The target is a DUF448 domain-containing protein from Oceanidesulfovibrio.

Target sequence: MHDDARAETKRRVPERTCTVCRAKRPKSELLRFVAGEDGLVPDPKQILPGRGCYVCLHGECKSQLRQGHCRPRKRRG

Starting antibody Fv, numbered sequentially along each chain: VH: QVQLVESGGNVVQPGRSLRLSCTASGFTDSGSFMHWVRQAPDKGLEWVAIITSIGSRTFYADSVKGRFTISRDNSKDTLYLQMNSLRAEDTAVYYCAKTKIGNDFFFTMDVWGQGTTVTVSS VL: DIQMTQSPSTLSASVGDRVTITCRASQSVIIFVAWYQQKPGKAPKLLIYKISSLHSGVPSRFSGSGSGTEFTLTISGLQPDDFATYYCQQEWPPATFGQGTKVEIK

This is the structural model for those sequences.
């Protein structure tokens, strides 16, 4: 039995929180948006600069996404 | 009821430039994301570019990046496509289209103009 | 970029038939798909958005379904007005369209 060997090969996967259902999921299971002046801008390759906002890829969360789920961060005056 | 009307299509030689316009009428909501989509003769649809509702971001298909510029003037309800360094493969009917209200996050196009024809040939 | 492959390219059918058009995405994580109808010399017209939601004014004989990489448009009880070319579109940027399916009268 080589339980330690199996544990050592497990990779960490970056996780983010869905802004609709609040579940934590690997980034590969989420859609990314960036908050901008026009509201939310989709980021299909997850490469755009700025504050990211995530929603579940599967299920009903993406159909329930609204502008208010991902508010842009206000700049310090 | 929103209506979109394109103009500026023409017959031009390769390497030349054209500017297309798309004027919206009947629009009473906040601005929507706007698109250009083209269709070569006897071919399918190809997305070209999108601009956000106030123009803060733009995105382009790889086939036109660096040559085409999308812009808008919301005071005139007009969308533009500046096309530089035109090639034969840019020959198409060019449609402007509006993203469906409430789905701006997803590129659903619910109102389309009737198109303007660009022909690039020597 | 995500490529969409439609099948069949051409479909012959009679009024009253049930017609199914399939669209396959090149990647297993497609979010939403829209379907458009286009008649010769006319702009496309939106039928279905978010995979299965019927756009306002579209007859209920049109329906959409699918998940993952495979999506379908179904016309139950084909009418004379339905002879046209149909395009699927994946809605996640950059938006891409299928090659089209021409539905012809038999």
């Amino acid at each position: 039995m080589h339980d330690d060997a199996r544990a050592e090969t497990k990779r960490r996967v970056p996780e983010r929180t869905c802004t609709v259902c609040r579940a934590k999921r690997p980034k590969s299971e989420l859609l990314r948006f960036v908050a901008g002046e026009d509201g939310l801008v989709p980021d299909p390759k997850q490469i755009l600069p700025g504050r990211g906002c995530y929603v579940c890829l599967h299920g009903e969360c993406k159909s329930q996404l609204r502008q208010g789920h991902c508010r842009p961060r206000k700049r310090r005056g | 009821q929103v209506q979109l009307v394109e103009s500026g299509g023409n017959v031009v030689q390769p390497g030349r430039s054209l500017r297309l316009s798309c004027t919206a009428s009947g629009f009473t909501d906040s601005g929507s994301f706007m698109h250009w989509v083209r269709q070569a003769p006897d071919k399918g649809l190809e997305w070209v570019a999108i601009i956000t509702s106030i123009g803060s971001r733009t995105f382009y298909a790889d086939s036109v990046k660096g040559r085409f510029t999308i812009s808008r003037d919301n005071s005139k309800d007009t969308l533009y496509l500046q096309m530089n360094s035109l090639r034969a493969e840019d020959t198409a009917v060019y449609y402007c289209a509006k993203t469906k209200i409430g789905n701006d996050f997803f590129f659903t196009m619910d109102v389309w103009g009737q198109g303007t024809t660009v022909t690039v040939s020597s | 970029d995500i490529q969409m492959t439609q099948s069949p390219s051409t479909l012959s059918a009679s009024v009253g038939d049930r017609v199914t058009i399939t669209c396959r995405a090149s990647q297993s994580v497609i979010i939403f798909v829209a379907w458009y109808q286009q008649k010769p010399g006319k702009a496309p017209k939106l039928l279905i958005y978010k995979i299965s939601s019927l756009h306002s004014g579209v007859p209920s004989r049109f329906s959409g379904s699918g998940s993952g990489t495979e999506f379908t448009l179904t016309i139950s009880g084909l009418q004379p007005d339905d002879f046209a070319t149909y395009y699927c579109q994946q809605e996640w940027p950059p938006a891409t369209f299928g090659q089209g399916t021409k539905v012809e009268i038999k």

All structures and outcomes here are computed predictions, not laboratory measurements.

## Mutant 1

For heavy-chain F33W+S56G, the prediction is essentially unchanged affinity, so the starting design remains the reference, the best design so far. Heavy-chain Phe33 only grazes the target, whereas tryptophan hydrogen-bonds to the backbone of target Asp38 and rests against Leu40, Val41 and Pro42. Gly56 trades serine's side-chain hydrogen bond to Asp38 for a backbone one, and heavy-chain Lys65 approaches the like-charged target Lys45. Gains and costs may cancel.

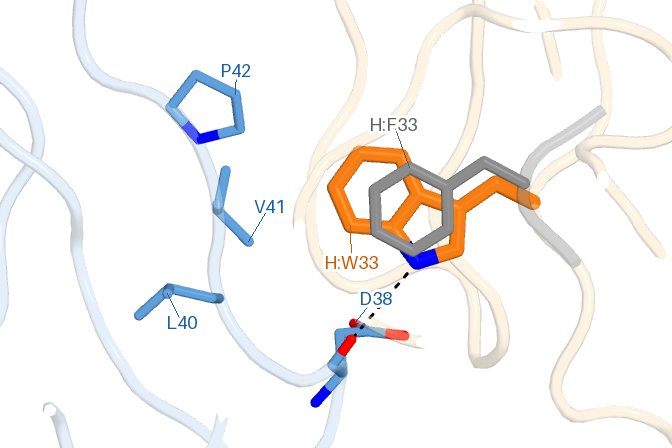
Heavy-chain F33W beside target Asp38, Leu40, Val41 and Pro42, with the old side chain gray, the new one orange and target residues blue. These views use one predicted model apiece and draw its polar contacts as dashes; a bond that most other predictions lack is treated as absent in the text.

## Mutant 2

The binder carrying heavy-chain S56K+R57F is predicted to outperform the reference, and replaces it. In CDR-H2, Arg57 touches only target Val41, while phenylalanine covers Val34, Val41, Leu48 and Pro49. An aromatic ring plausibly suits this nonpolar patch better than a charged group. Lys56 gives up serine's hydrogen bond to target Asp38, so the ring is the likelier contributor, though neither swap is tested alone.

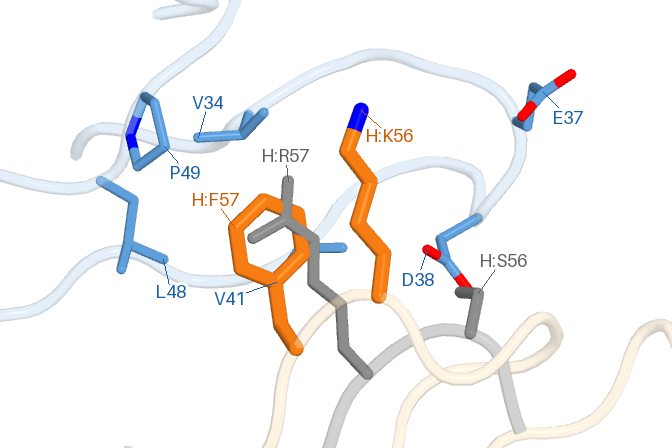
Heavy-chain S56K+R57F with target Val34, Glu37, Asp38, Val41, Leu48 and Pro49.

## Mutant 3

Given heavy-chain F33Y+T52Y+F59Y, the mutant is expected to bind far more weakly than the reference. No reliable pose emerges, so its contacts are unknown. In the reference all three positions touch target Val41, and heavy-chain Thr52 also hydrogen-bonds to target Asp38. Tyrosine may be too bulky in place of that threonine.

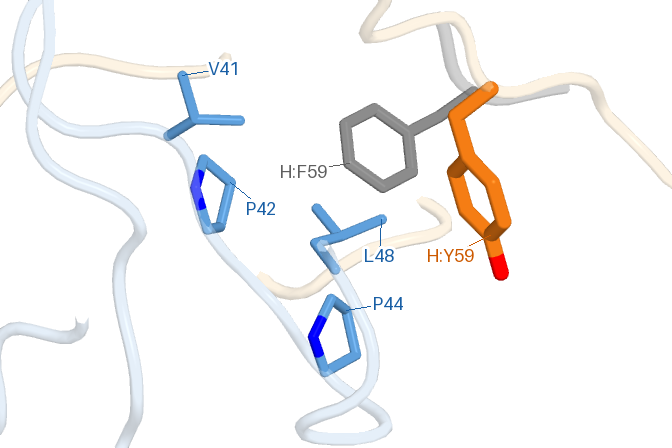
Heavy-chain F59Y overlaid on the reference pose, with target Val41, Pro42, Pro44 and Leu48.

## Mutant 4

Heavy-chain T52G+I54E brings a large predicted loss of affinity, and the complex cannot be modelled with confidence. Glycine removes the Thr52 hydroxyl that bonds to target Asp38. Glutamate replaces an isoleucine lying against target Glu37 and Asp38, where another negative charge would probably be repelled.

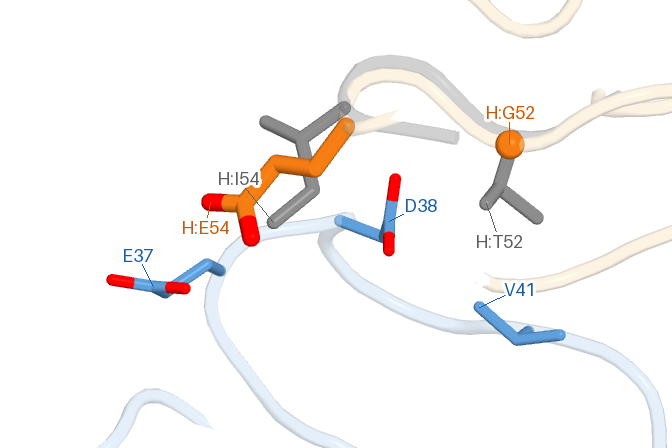
Heavy-chain T52G+I54E overlaid on the reference pose, with target Glu37, Asp38 and Val41.

## Mutant 5

With heavy-chain K56S+F105S and light-chain P93G, the binder is predicted to underperform the reference by a wide margin. Ser56 recovers its hydrogen bonding to target Asp38. Light-chain Pro93 sits against target Pro42 and Pro44, while glycine merely brushes Pro44 and may loosen CDR-L3. Heavy-chain position 105 makes no consistent contact before or after, so the contacts leave its role unclear.

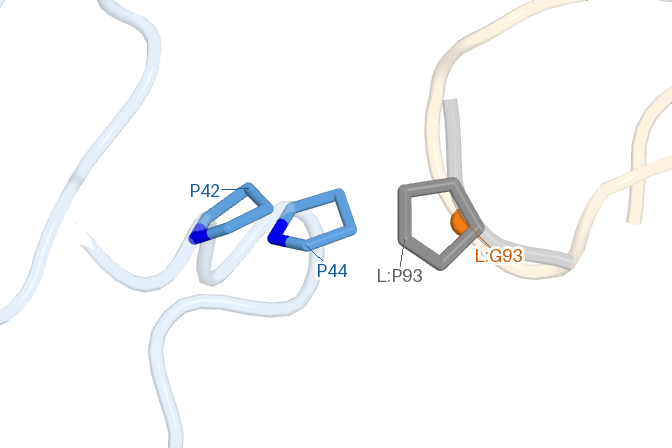
Light-chain P93G with target Pro42 and Pro44.

## Mutant 6

Given heavy-chain F57T and light-chain F32W, modelled binding falls far short of the reference. Thr57 keeps only target Val41 from the patch that phenylalanine covers, and heavy-chain Phe33 loses its hold on target Asp38 and Val41. Light-chain Trp32 adds target Lys62 to its Ser63 contact, which seems too little to offset the uncovered patch.

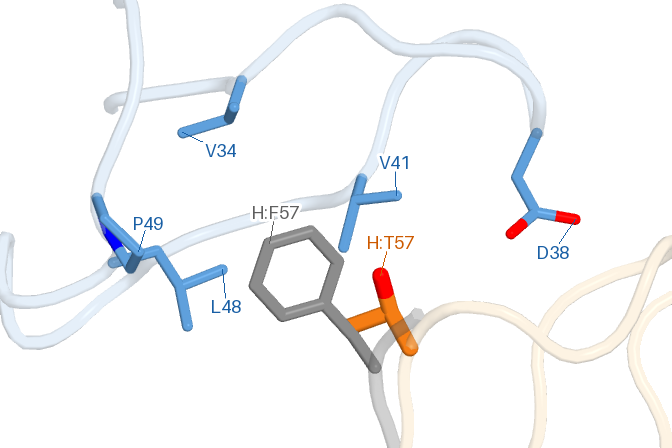
Heavy-chain F57T with target Val34, Asp38, Val41, Leu48 and Pro49.

## Mutant 7

For heavy-chain T52Y+F57L, the prediction is a steep drop in affinity, with no dependable pose. Tyrosine again replaces the small threonine fitted against target Asp38 and Val41, and leucine offers the nonpolar patch less surface than phenylalanine. Crowding at 52 and poorer coverage at 57 could both contribute.

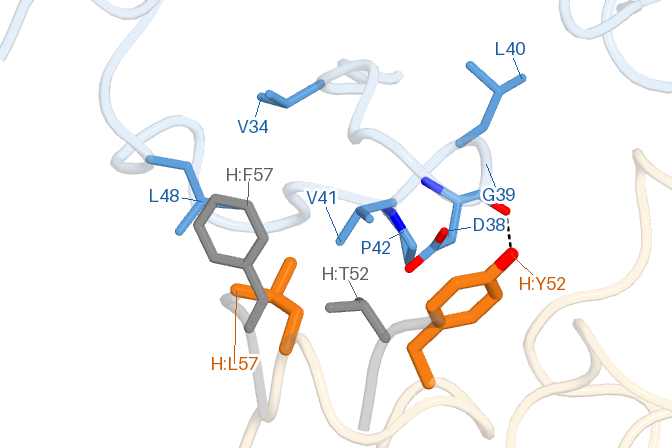
Heavy-chain T52Y+F57L with target Val34, Asp38, Gly39, Leu40, Val41, Pro42 and Leu48.

## Mutant 8

The mutant combining heavy-chain F33M+I54E with light-chain P93Y is predicted to bind much less well than the reference. Its placement is uncertain. It alters residues touching target Asp38, Val41, Pro42 and Pro44, and again introduces glutamate beside acidic Glu37 and Asp38. Repulsion is plausible but cannot be separated from the other swaps.

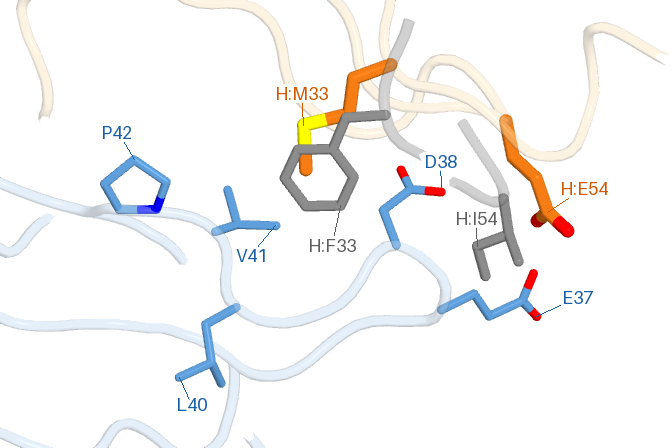
Heavy-chain F33M+I54E with target Glu37, Asp38, Leu40, Val41 and Pro42.

## Mutant 9

Given heavy-chain F33Y+I54T+F57L, the mutant is expected to fall short of the reference in binding. Polar contacts increase: Tyr33 hydrogen-bonds to the target backbone at Asp38 and Leu40, Thr54 adds a bond to Asp38, and heavy-chain Lys56 forms a salt bridge with Glu37. However, Leu57 misses target Val34 and Pro49, Tyr33 leaves Val41, and heavy-chain Phe59 leaves Leu48. The polar gains apparently do not repay the lost nonpolar packing.

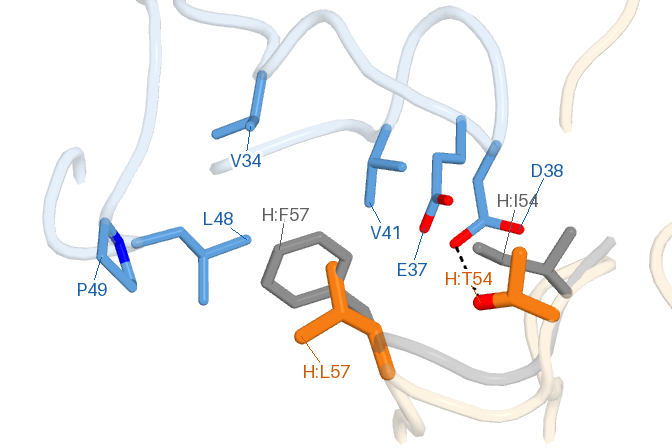
Heavy-chain I54T+F57L with target Val34, Glu37, Asp38, Val41, Leu48 and Pro49.

## Mutant 10

Heavy-chain I54V+F59I gives a large predicted loss of affinity. Val54 still touches target Glu37 but loses both the packing and the backbone hydrogen bond that Ile54 makes with Asp38. Ile59 only skims target Pro42, where phenylalanine lies against Val41 and Leu48. These smaller side chains probably weaken both parts of the CDR-H2 grip.

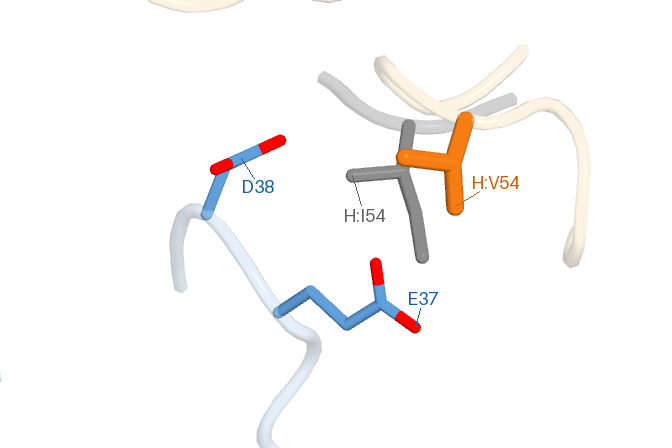
Heavy-chain I54V with target Glu37 and Asp38.

## Mutant 11

Carrying light-chain I31Y+F32Y, the binder is predicted to bind better than the reference and takes its place. In CDR-L1, Tyr31 lies against target Lys62 as isoleucine does, while Tyr32 has a looser contact with target Ser63 than phenylalanine. Light-chain Ile30 also loses its backbone hydrogen bond to Lys62. The contacts do not explain the gain.

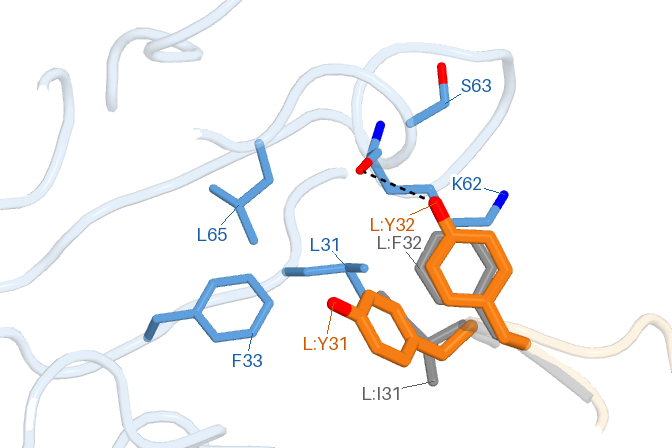
Light-chain I31Y+F32Y with target Leu31, Phe33, Lys62, Ser63 and Leu65.

## Mutant 12

Given heavy-chain S53G+D104S, predicted binding falls below the reference. Gly53 keeps the backbone hydrogen bond to target Asp38, and Ser104 in CDR-H3 loses only a marginal contact with target Leu65. So little changes that the cause is unclear, though glycine may make CDR-H2 more flexible.

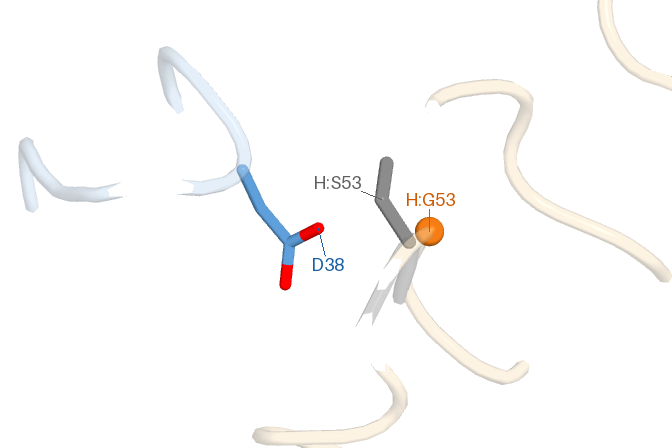
Heavy-chain S53G with target Asp38.

## Mutant 13

For heavy-chain D104T with light-chain Y31H, the prediction is lower affinity. Histidine makes only glancing contact with target Lys62, which the larger tyrosine ring rests against. Thr104 brushes target Leu40, Lys62 and Leu65, and heavy-chain Asn103 loses target Gln67. Both mutants replacing Asp104 do worse, hinting that its charge suits this basic stretch, although neither isolates it.

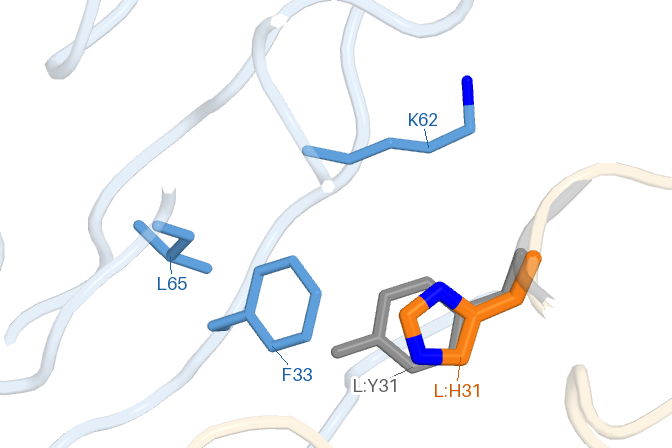
Light-chain Y31H with target Phe33, Lys62 and Leu65.

## Mutant 14

The binder with heavy-chain S53I+F107Y and light-chain Y32F is predicted to outperform the reference, and all three swaps carry forward. Ile53 keeps serine's backbone bond to target Asp38, adds a backbone-to-backbone bond and packs against that residue. The backbones of heavy-chain Gly55 and Lys56 now bond to Asp38 too. Heavy-chain Phe107 lacks a consistent contact, whereas tyrosine lies against target Phe33 and Pro42 and hydrogen-bonds to the Leu40 backbone. Restored light-chain Phe32 settles against target Lys62 and Ser63. Any of the three could contribute.

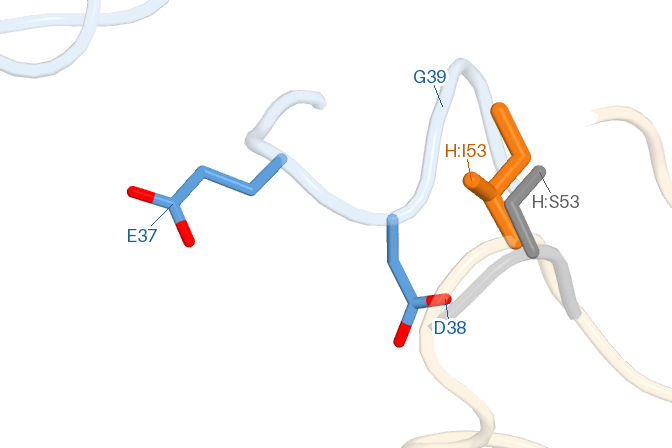
Heavy-chain S53I with target Glu37, Asp38 and Gly39.

## Mutant 15

Given light-chain I30Q+W92K, the mutant is expected to bind far more weakly than the reference. Trp92 spans target Leu31, Phe33, Pro42 and Pro44, of which lysine retains only Pro44. Gln30 keeps the backbone bond to target Lys62 and gains Leu57, while light-chain Tyr31 shifts from Lys62 to Pro42. Replacing a broad ring with a charged chain on this nonpolar surface is the likelier cause.

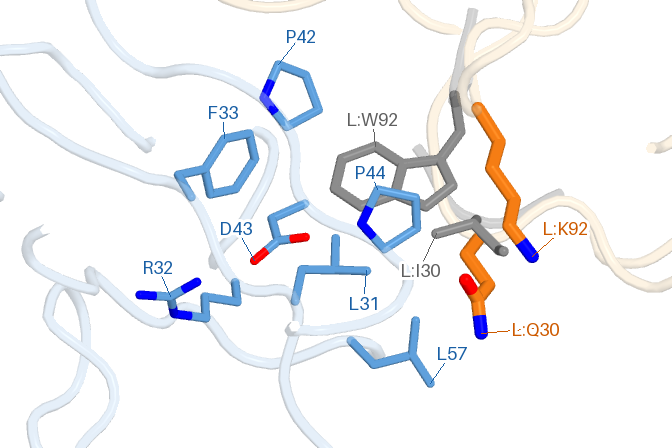
Light-chain I30Q+W92K with target Leu31, Arg32, Phe33, Pro42, Asp43, Pro44 and Leu57.

## What the target favors

Mutant 14 is the best design overall, with a confidently modelled interface and far better predicted binding than the start. It carries heavy-chain S53I+S56K+R57F+F107Y and light-chain I31Y.

Final sequence: VH: QVQLVESGGNVVQPGRSLRLSCTASGFTDSGSFMHWVRQAPDKGLEWVAIITIIGKFTFYADSVKGRFTISRDNSKDTLYLQMNSLRAEDTAVYYCAKTKIGNDFFYTMDVWGQGTTVTVSS VL: DIQMTQSPSTLSASVGDRVTITCRASQSVIYFVAWYQQKPGKAPKLLIYKISSLHSGVPSRFSGSGSGTEFTLTISGLQPDDFATYYCQQEWPPATFGQGTKVEIK

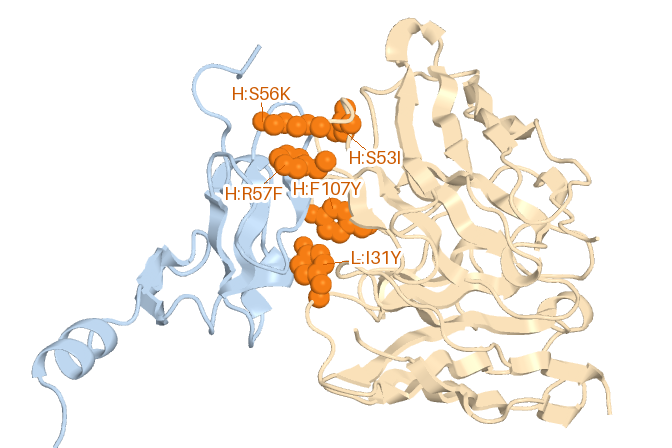
The final complex, with the target pale blue, the binder pale orange and side chains that differ from the start as orange spheres.

The predictions favor a CDR-H2 that wraps target Asp38 in hydrogen bonds, from the small hydroxyl side chain of heavy-chain Thr52 and the backbone of positions 53 to 56, with isoleucines packing at 53 and 54.

They also favor aromatic rings on the target's nonpolar surfaces. Heavy-chain Phe57 and Phe59 cover the patch around target Val41 and Leu48. Light-chain Trp92 and Tyr31 and heavy-chain Tyr107 meet the one formed by target Leu31, Phe33 and Pro42, supported by light-chain Pro93. At the edge, light-chain Phe32 meets target Lys62 and Ser63, and heavy-chain Asp104 and Phe105 reach target Arg66.

The predictions argue against bulk or glycine at heavy-chain 52, negative charge at 54, smaller side chains at 57 or 59, and replacing light-chain Trp92 or Pro93. Extra hydrogen bonds do not appear to compensate for lost nonpolar packing. Because every mutant combines swaps, each single-position preference remains an inference.